# Mutations in a minibinder against ribosome-binding factor A

The target was ribosome-binding factor A from Candidatus Doudnabacteria.

Target sequence: MSRRTEKVASLIQHEVGEFIIKLELPALTTISKVEITPDLKWGKLWVTVMGDDKEQKEVLSILGENLPELQRSLNQKLEMKFVPRIKFVLDHGEEYAAKINELLRKAHESR

Starting binder sequence: QAFSAEELAIALAYLYQLYPDIDSGTIEDLLRVLEEAIDSPDGEERIRRYARDTGLDPRVAHHLVLFARFVKRKRARARSQ

Predicted structure:
């Protein structure tokens, strides 16, 4: 991922985190990874939902219902000619595990 | 019961998601409140009371309660195995 796509992904991750706070979700939900296509047209937001199957489906439904509002907020705040069109993708564990392993590695280095 | 390494990593990832600019002192306070809440039968009310007393957004408090529920469920499943 290029330096420009990394900056865009970081900005999107920040905005999505703030947006999630506003939602009354039924289960703990984290953004495991943000992937932006090199042409900046598309973005995937990998989400981990820490709940049962019913709770996962409900979270995805709520995220989908609120996606247009999030997209509008991104379009306004990023002040770019092209802002990626985003979608939520359920992370079944792979991206989450990578994120957790990185955080554990950093914790060991700071001790 | 103190957080395991995995639980701590999840907590830190989640706190940073809620507060990208959070300082270490605030992280330590929230982790302490969460650890105590998870071990307490009135833990969810303890989290909400902490939020009221410190001016934390009730919506953020809701997400902290979700974290506490997740850890309680995870620990309970480990004991029943």

All structures and effects on binding were predicted by computer, not measured.

## 1. V60Q and L66E

In the binder's fourth helix, V60 rested against target I21, and L66 against target A27 and L28. Applying V60Q and L66E was predicted to send binding sharply down. The mutant had no reliable placement on the target. Both mutations put polar groups against nonpolar surface, a plausible cause, though their shares could not be separated.

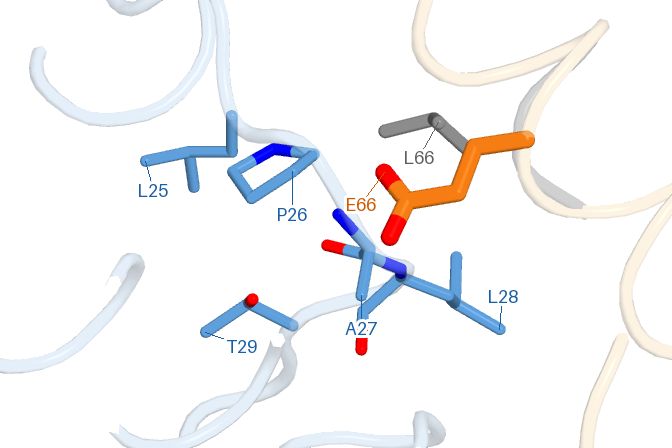
L66E near target P26, A27 and L28, with the old side chain gray, the new one orange and target residues blue. Here and below, any dashes link polar atoms that lie close in one sampled model; some don't hold up in repeat predictions, and the text doesn't count them.

## 2. A9E

A9, in the binder's first helix, touched target I100 and L104. Relative to the running best, still the starting design, A9E made a poorer predicted binder. The glutamate found no lasting partner. A charged group was probably ill suited to the greasy patch that alanine had met.

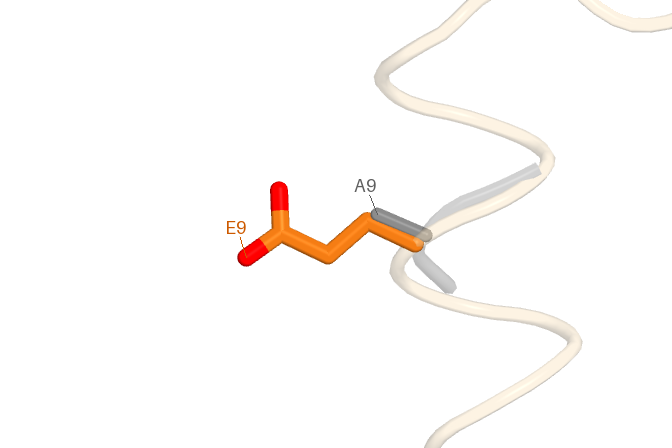
A9E, with no target residue near enough to be drawn.

## 3. L18Q

L18, also in the first helix, lay against target I21. Judged against the running best, the L18Q mutant's predicted hold was much firmer, and it was carried forward. Q18 formed a hydrogen bond to the backbone of target G17, which a leucine side chain cannot do. That bond likely helped, although neighboring contacts also rearranged: binder Y14 reached target T30, and binder L66 reached target P26.

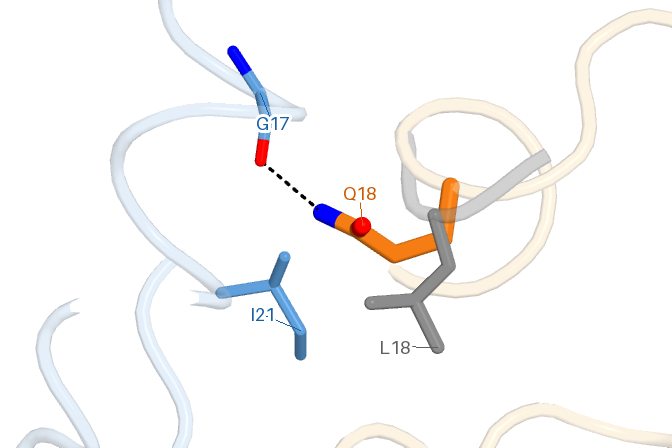
L18Q beside target G17 and I21.

## 4. A9Q and F70K

Binder A9 touched target I100, while F70, in the fourth helix, covered target M50 and G51. With A9Q and F70K, the binder was expected to bind far worse than the running best. Q9 made no consistent contact. K70 still touched M50 and formed a salt bridge with target E55, but binder R73 lost its own bridge to that residue. The mutant seemed to have given up an aromatic contact merely to exchange one salt bridge for another, though A9Q may also have hurt.

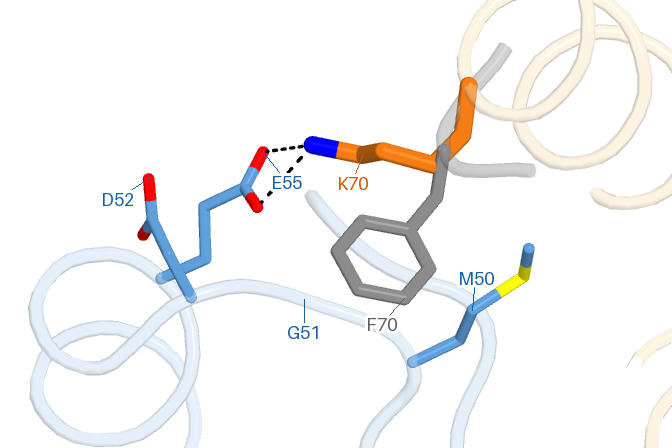
F70K near target M50, G51, D52 and E55.

## 5. A13R and Y14F

In the binder's first helix, A13 only grazed target T30 and L103, and Y14 sat against target L28 and T30. When A13R and Y14F were evaluated together, the computed call was favorable, and the mutant became the running best. R13 stretched across T30 and S32 of a target strand. F14 kept the tyrosine's partners and added target I21. The arginine's reach and a ring without a hydroxyl may both have suited the site, but neither was tested alone.

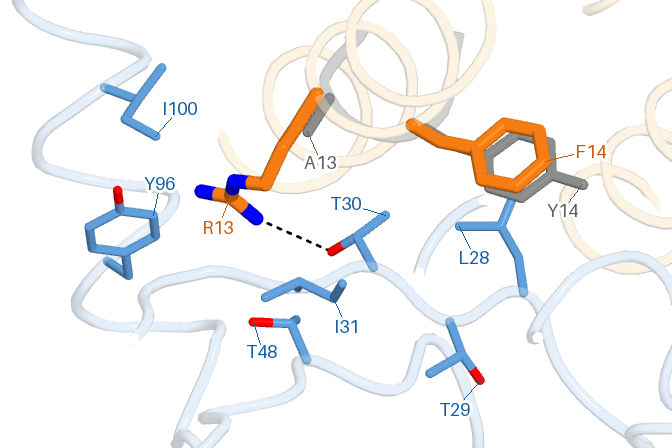
A13R and Y14F near target L28, T29, T30 and I31.

## 6. I10V

Binder I10, in the first helix, contacted target T48 and M50. Predicted binding held about level with I10V, and the running best kept its isoleucine. The shorter valine lost T48 but retained M50, suggesting that a branched nonpolar side chain against M50 was enough.

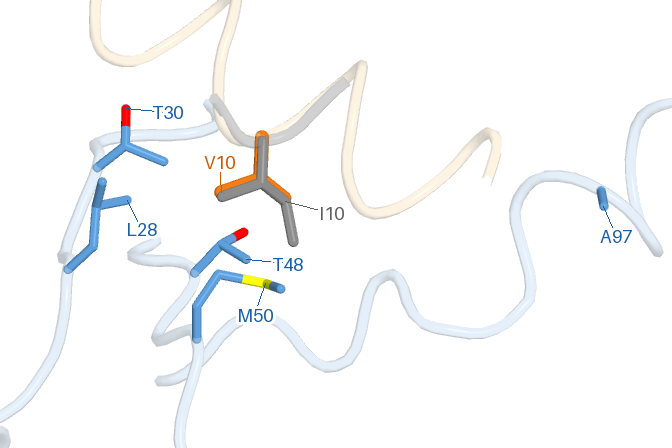
I10V near target T48 and M50.

## 7. I10S and R73G

Binder I10 touched target T48 and M50, and R73, in the fourth helix, paired with target E55. Introducing I10S and R73G was predicted to lower binding greatly. No dependable bound arrangement emerged. Serine offers little nonpolar surface, while glycine forfeits the salt bridge and tends to weaken helices, so either could have been responsible.

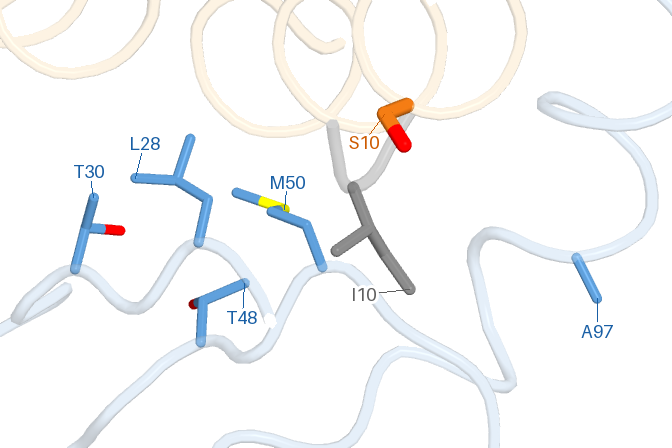
I10S near target L28, T48 and M50.

## 8. A9F and R13H

Binder A9 now just brushed target I100, and R13 lay along target T30 and S32. Relative to the running best, A9F with R13H made a weaker binder in the model. F9 spread over target Y96, K99, I100 and L103. H13 touched target T30 and K99 and hydrogen-bonded to the backbone of target I31, but no longer met S32. Binder I10 also lost target T48. The new contacts apparently did not repay those lost along the strands, though neither mutation could be singled out.

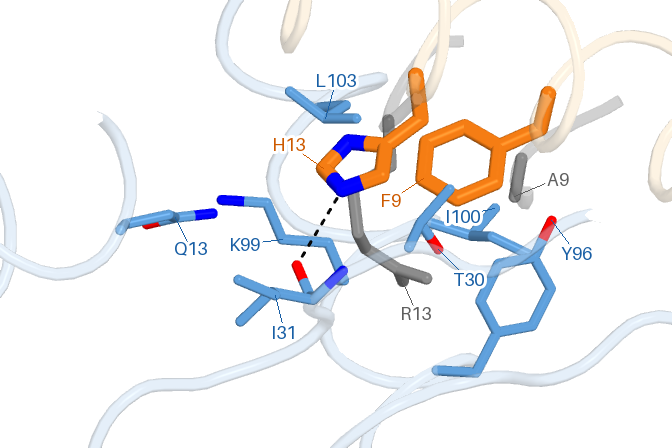
A9F and R13H near target T30, I31, Y96, K99, I100 and L103.

## 9. F67M

F67, in the binder's fourth helix, sat against target L28 and M50. Against the running best, the F67M mutant's modelled grip was far looser. Methionine touched the same residues, so the contacts did not explain the loss. A rigid, flat ring may have filled this space better than a flexible chain.

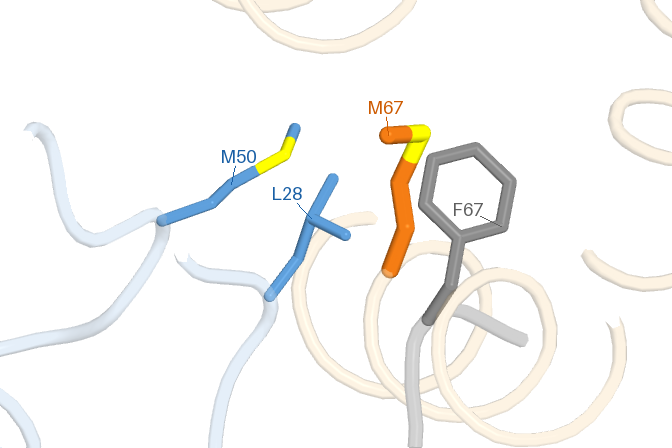
F67M beside target L28 and M50.

## 10. Q18M

Binder Q18 hydrogen-bonded to the backbone of target G17 and touched target I21. Q18M was expected to bind worse than the running best. Methionine kept I21 but lost the bond, and the binder shifted, parting its I10 from target T48 and its R13 from target S32. Since leucine had also fared worse than glutamine here, the hydrogen bond probably mattered.

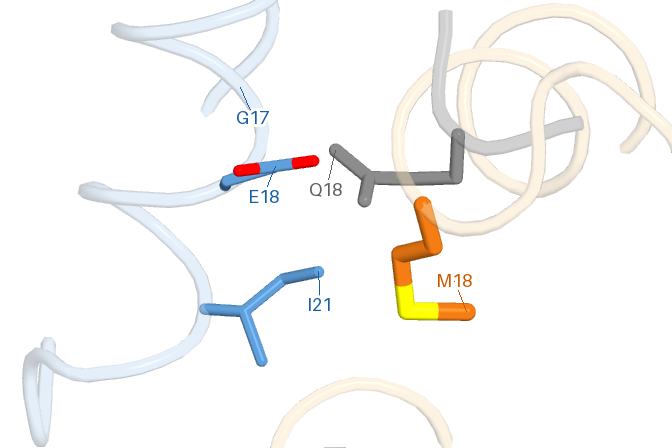
Q18M near target G17, E18 and I21.

## 11. R13V and L66E

Binder R13 contacted target T30 and S32, and L66 rested on P26 and A27 in a target loop. The computed verdict on R13V with L66E was strongly unfavorable. The complex could not be modelled with confidence. Valine lacks arginine's reach, and glutamate brought charge to a nonpolar stretch of loop. L66E had now appeared in two poorly faring mutants, but never alone.

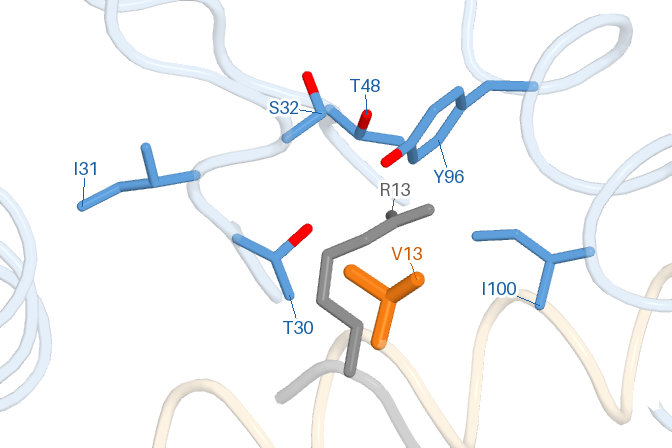
R13V near target T30, I31 and S32.

## 12. E6F and H63R

E6, in the binder's first helix, had no steady partner, while H63, in the fourth, touched target I21 and L25. Predicted binding improved with E6F and H63R, and both were carried forward. F6 nestled among target T48, M50, E94, E95 and A98. R63 hydrogen-bonded to the backbone of target I20, I21 and L23 and leaned on target I21 and L28. Binder R13 also gained a salt bridge with target E94.

The ring plausibly filled unused surface, and arginine is well suited to the backbone carbonyls left free where a helix ends. How the gain divided between the mutations remained unknown.

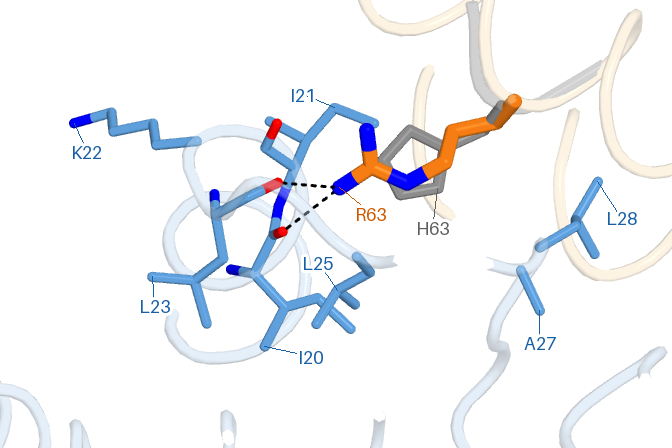
H63R near target I20, I21, L23 and L28.

## 13. Q17L

Q17, in the binder's first helix, hydrogen-bonded to the backbone of target I31. Applying Q17L was predicted to cut binding severely. The mutant could not be positioned reliably. Leucine has no way to bond to a strand's backbone, so the mutation likely removed an anchor.

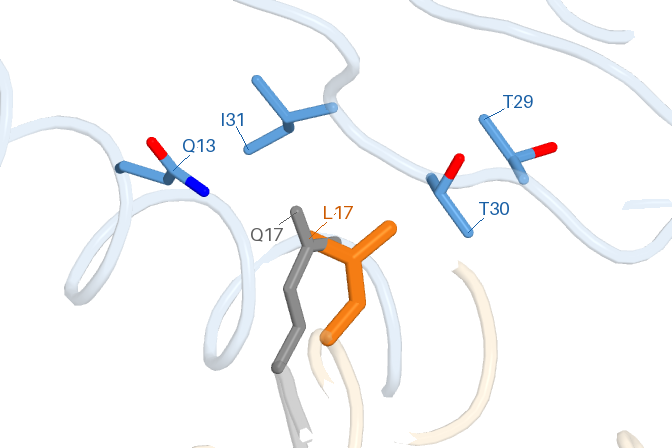
Q17L near target Q13, T30 and I31.

## 14. F6L

Binder F6 occupied the site formed by target T48, M50, E94, E95 and A98. Relative to the running best, F6L made a much poorer predicted binder. Its placement on the target was uncertain. Nonpolar character alone did not seem to suffice, and the broader ring was probably needed to span the site.

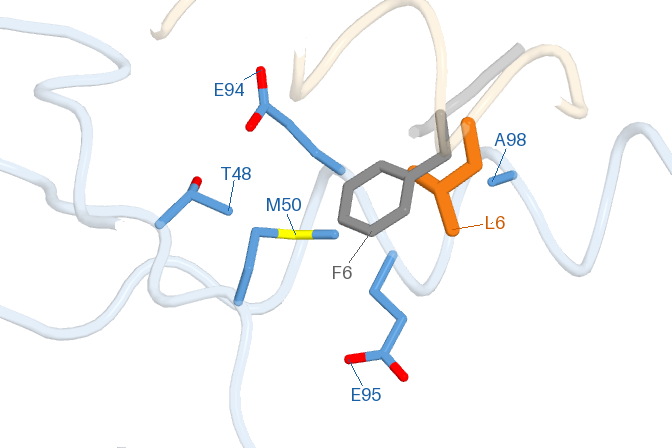
F6L near target T48, M50, E94, E95 and A98.

## 15. R13Y and F70L

Binder R13 lay along target T30 and S32, hydrogen-bonding to T30 and forming a salt bridge with target E94. Binder F70 covered target M50 and G51. With R13Y and F70L, the predicted hold was far looser than that of the running best. No trustworthy complex was obtained. Tyrosine could not supply the salt bridge and leucine offered less surface than the ring, either of which may have contributed.

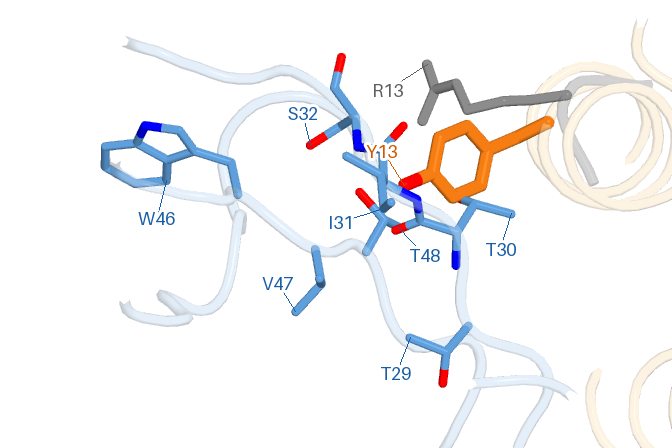
R13Y near target T30, S32, W46 and T48.

## 16. R13W and L66Y

Binder R13 engaged target T30, S32 and E94, and L66 touched target P26 and A27. R13W with L66Y was expected to bind much worse than the running best. The model did not settle on a convincing binding mode. Losing the positive charge or crowding either site with a bulky ring could have been the cause.

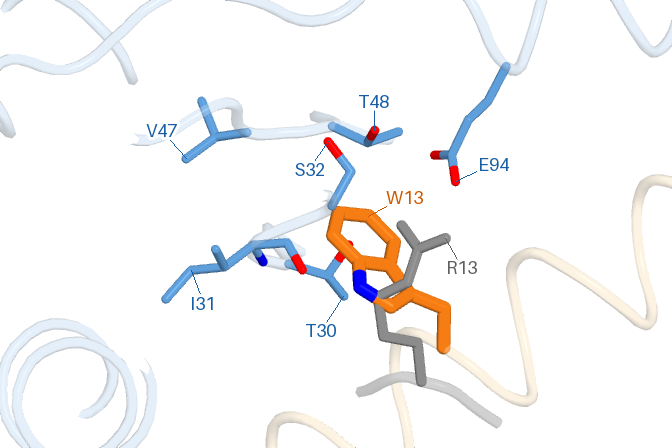
R13W near target T30, S32, T48 and E94.

## 17. Q17E

Binder Q17 made its hydrogen bond to the backbone of target I31. For Q17E, the computed call was heavily unfavorable. Glutamate only skimmed target Q13 and I31, while binder F14 lost target I21 and T30, and binder V60 also lost I21. Glutamate has nearly glutamine's shape but, like leucine, lacks its hydrogen-bond donor. Together, the two mutants suggested that the amide was the important feature.

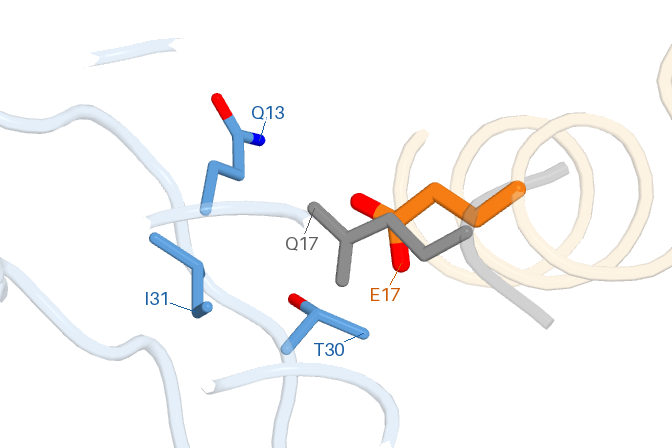
Q17E near target Q13, T30 and I31.

## The best design

Mutant 12 was the best overall, with a confidently modelled interface and far better predicted binding than the start. It carried E6F, A13R, Y14F, L18Q and H63R.

Final binder sequence: QAFSAFELAIALRFLYQQYPDIDSGTIEDLLRVLEEAIDSPDGEERIRRYARDTGLDPRVAHRLVLFARFVKRKRARARSQ

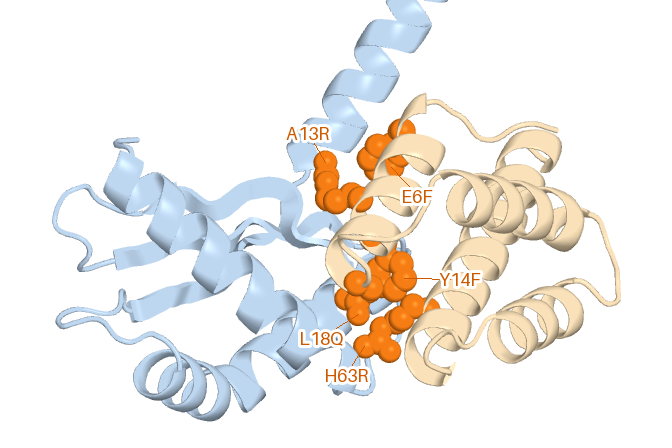
The final complex, with the target pale blue, the binder pale orange and side chains that differ from the start as orange spheres.

## What the target wants from a binder

The predictions favored a nonpolar center, built from the binder's first and fourth helices, over target I21, L28 and M50. Phenylalanine at binder positions 6 and 67 had direct support, since leucine at 6 and methionine at 67 each cost a great deal. Position 10 accepted isoleucine or valine. Binder F14, V60, L66 and F70 completed this surface, though they were only varied in pairs of mutations.

Around that center, the predictions favored hydrogen bonds to the target's backbone, from binder Q17 to target I31 and from binder Q18 to target G17. Binder R63 bonded to the backbone around target I20 to L23, while binder R13 and R73 paired with target E94 and E55. The evidence for these arginines again came only from double mutants.

The predictions argued against replacing either glutamine with a nonpolar residue, putting glutamate at binder position 9 or 17, or giving up the rings at 6 and 67. Less directly, they discouraged polar or charged side chains at binder positions 10, 60, 66 and 70, and removing the arginine at 13.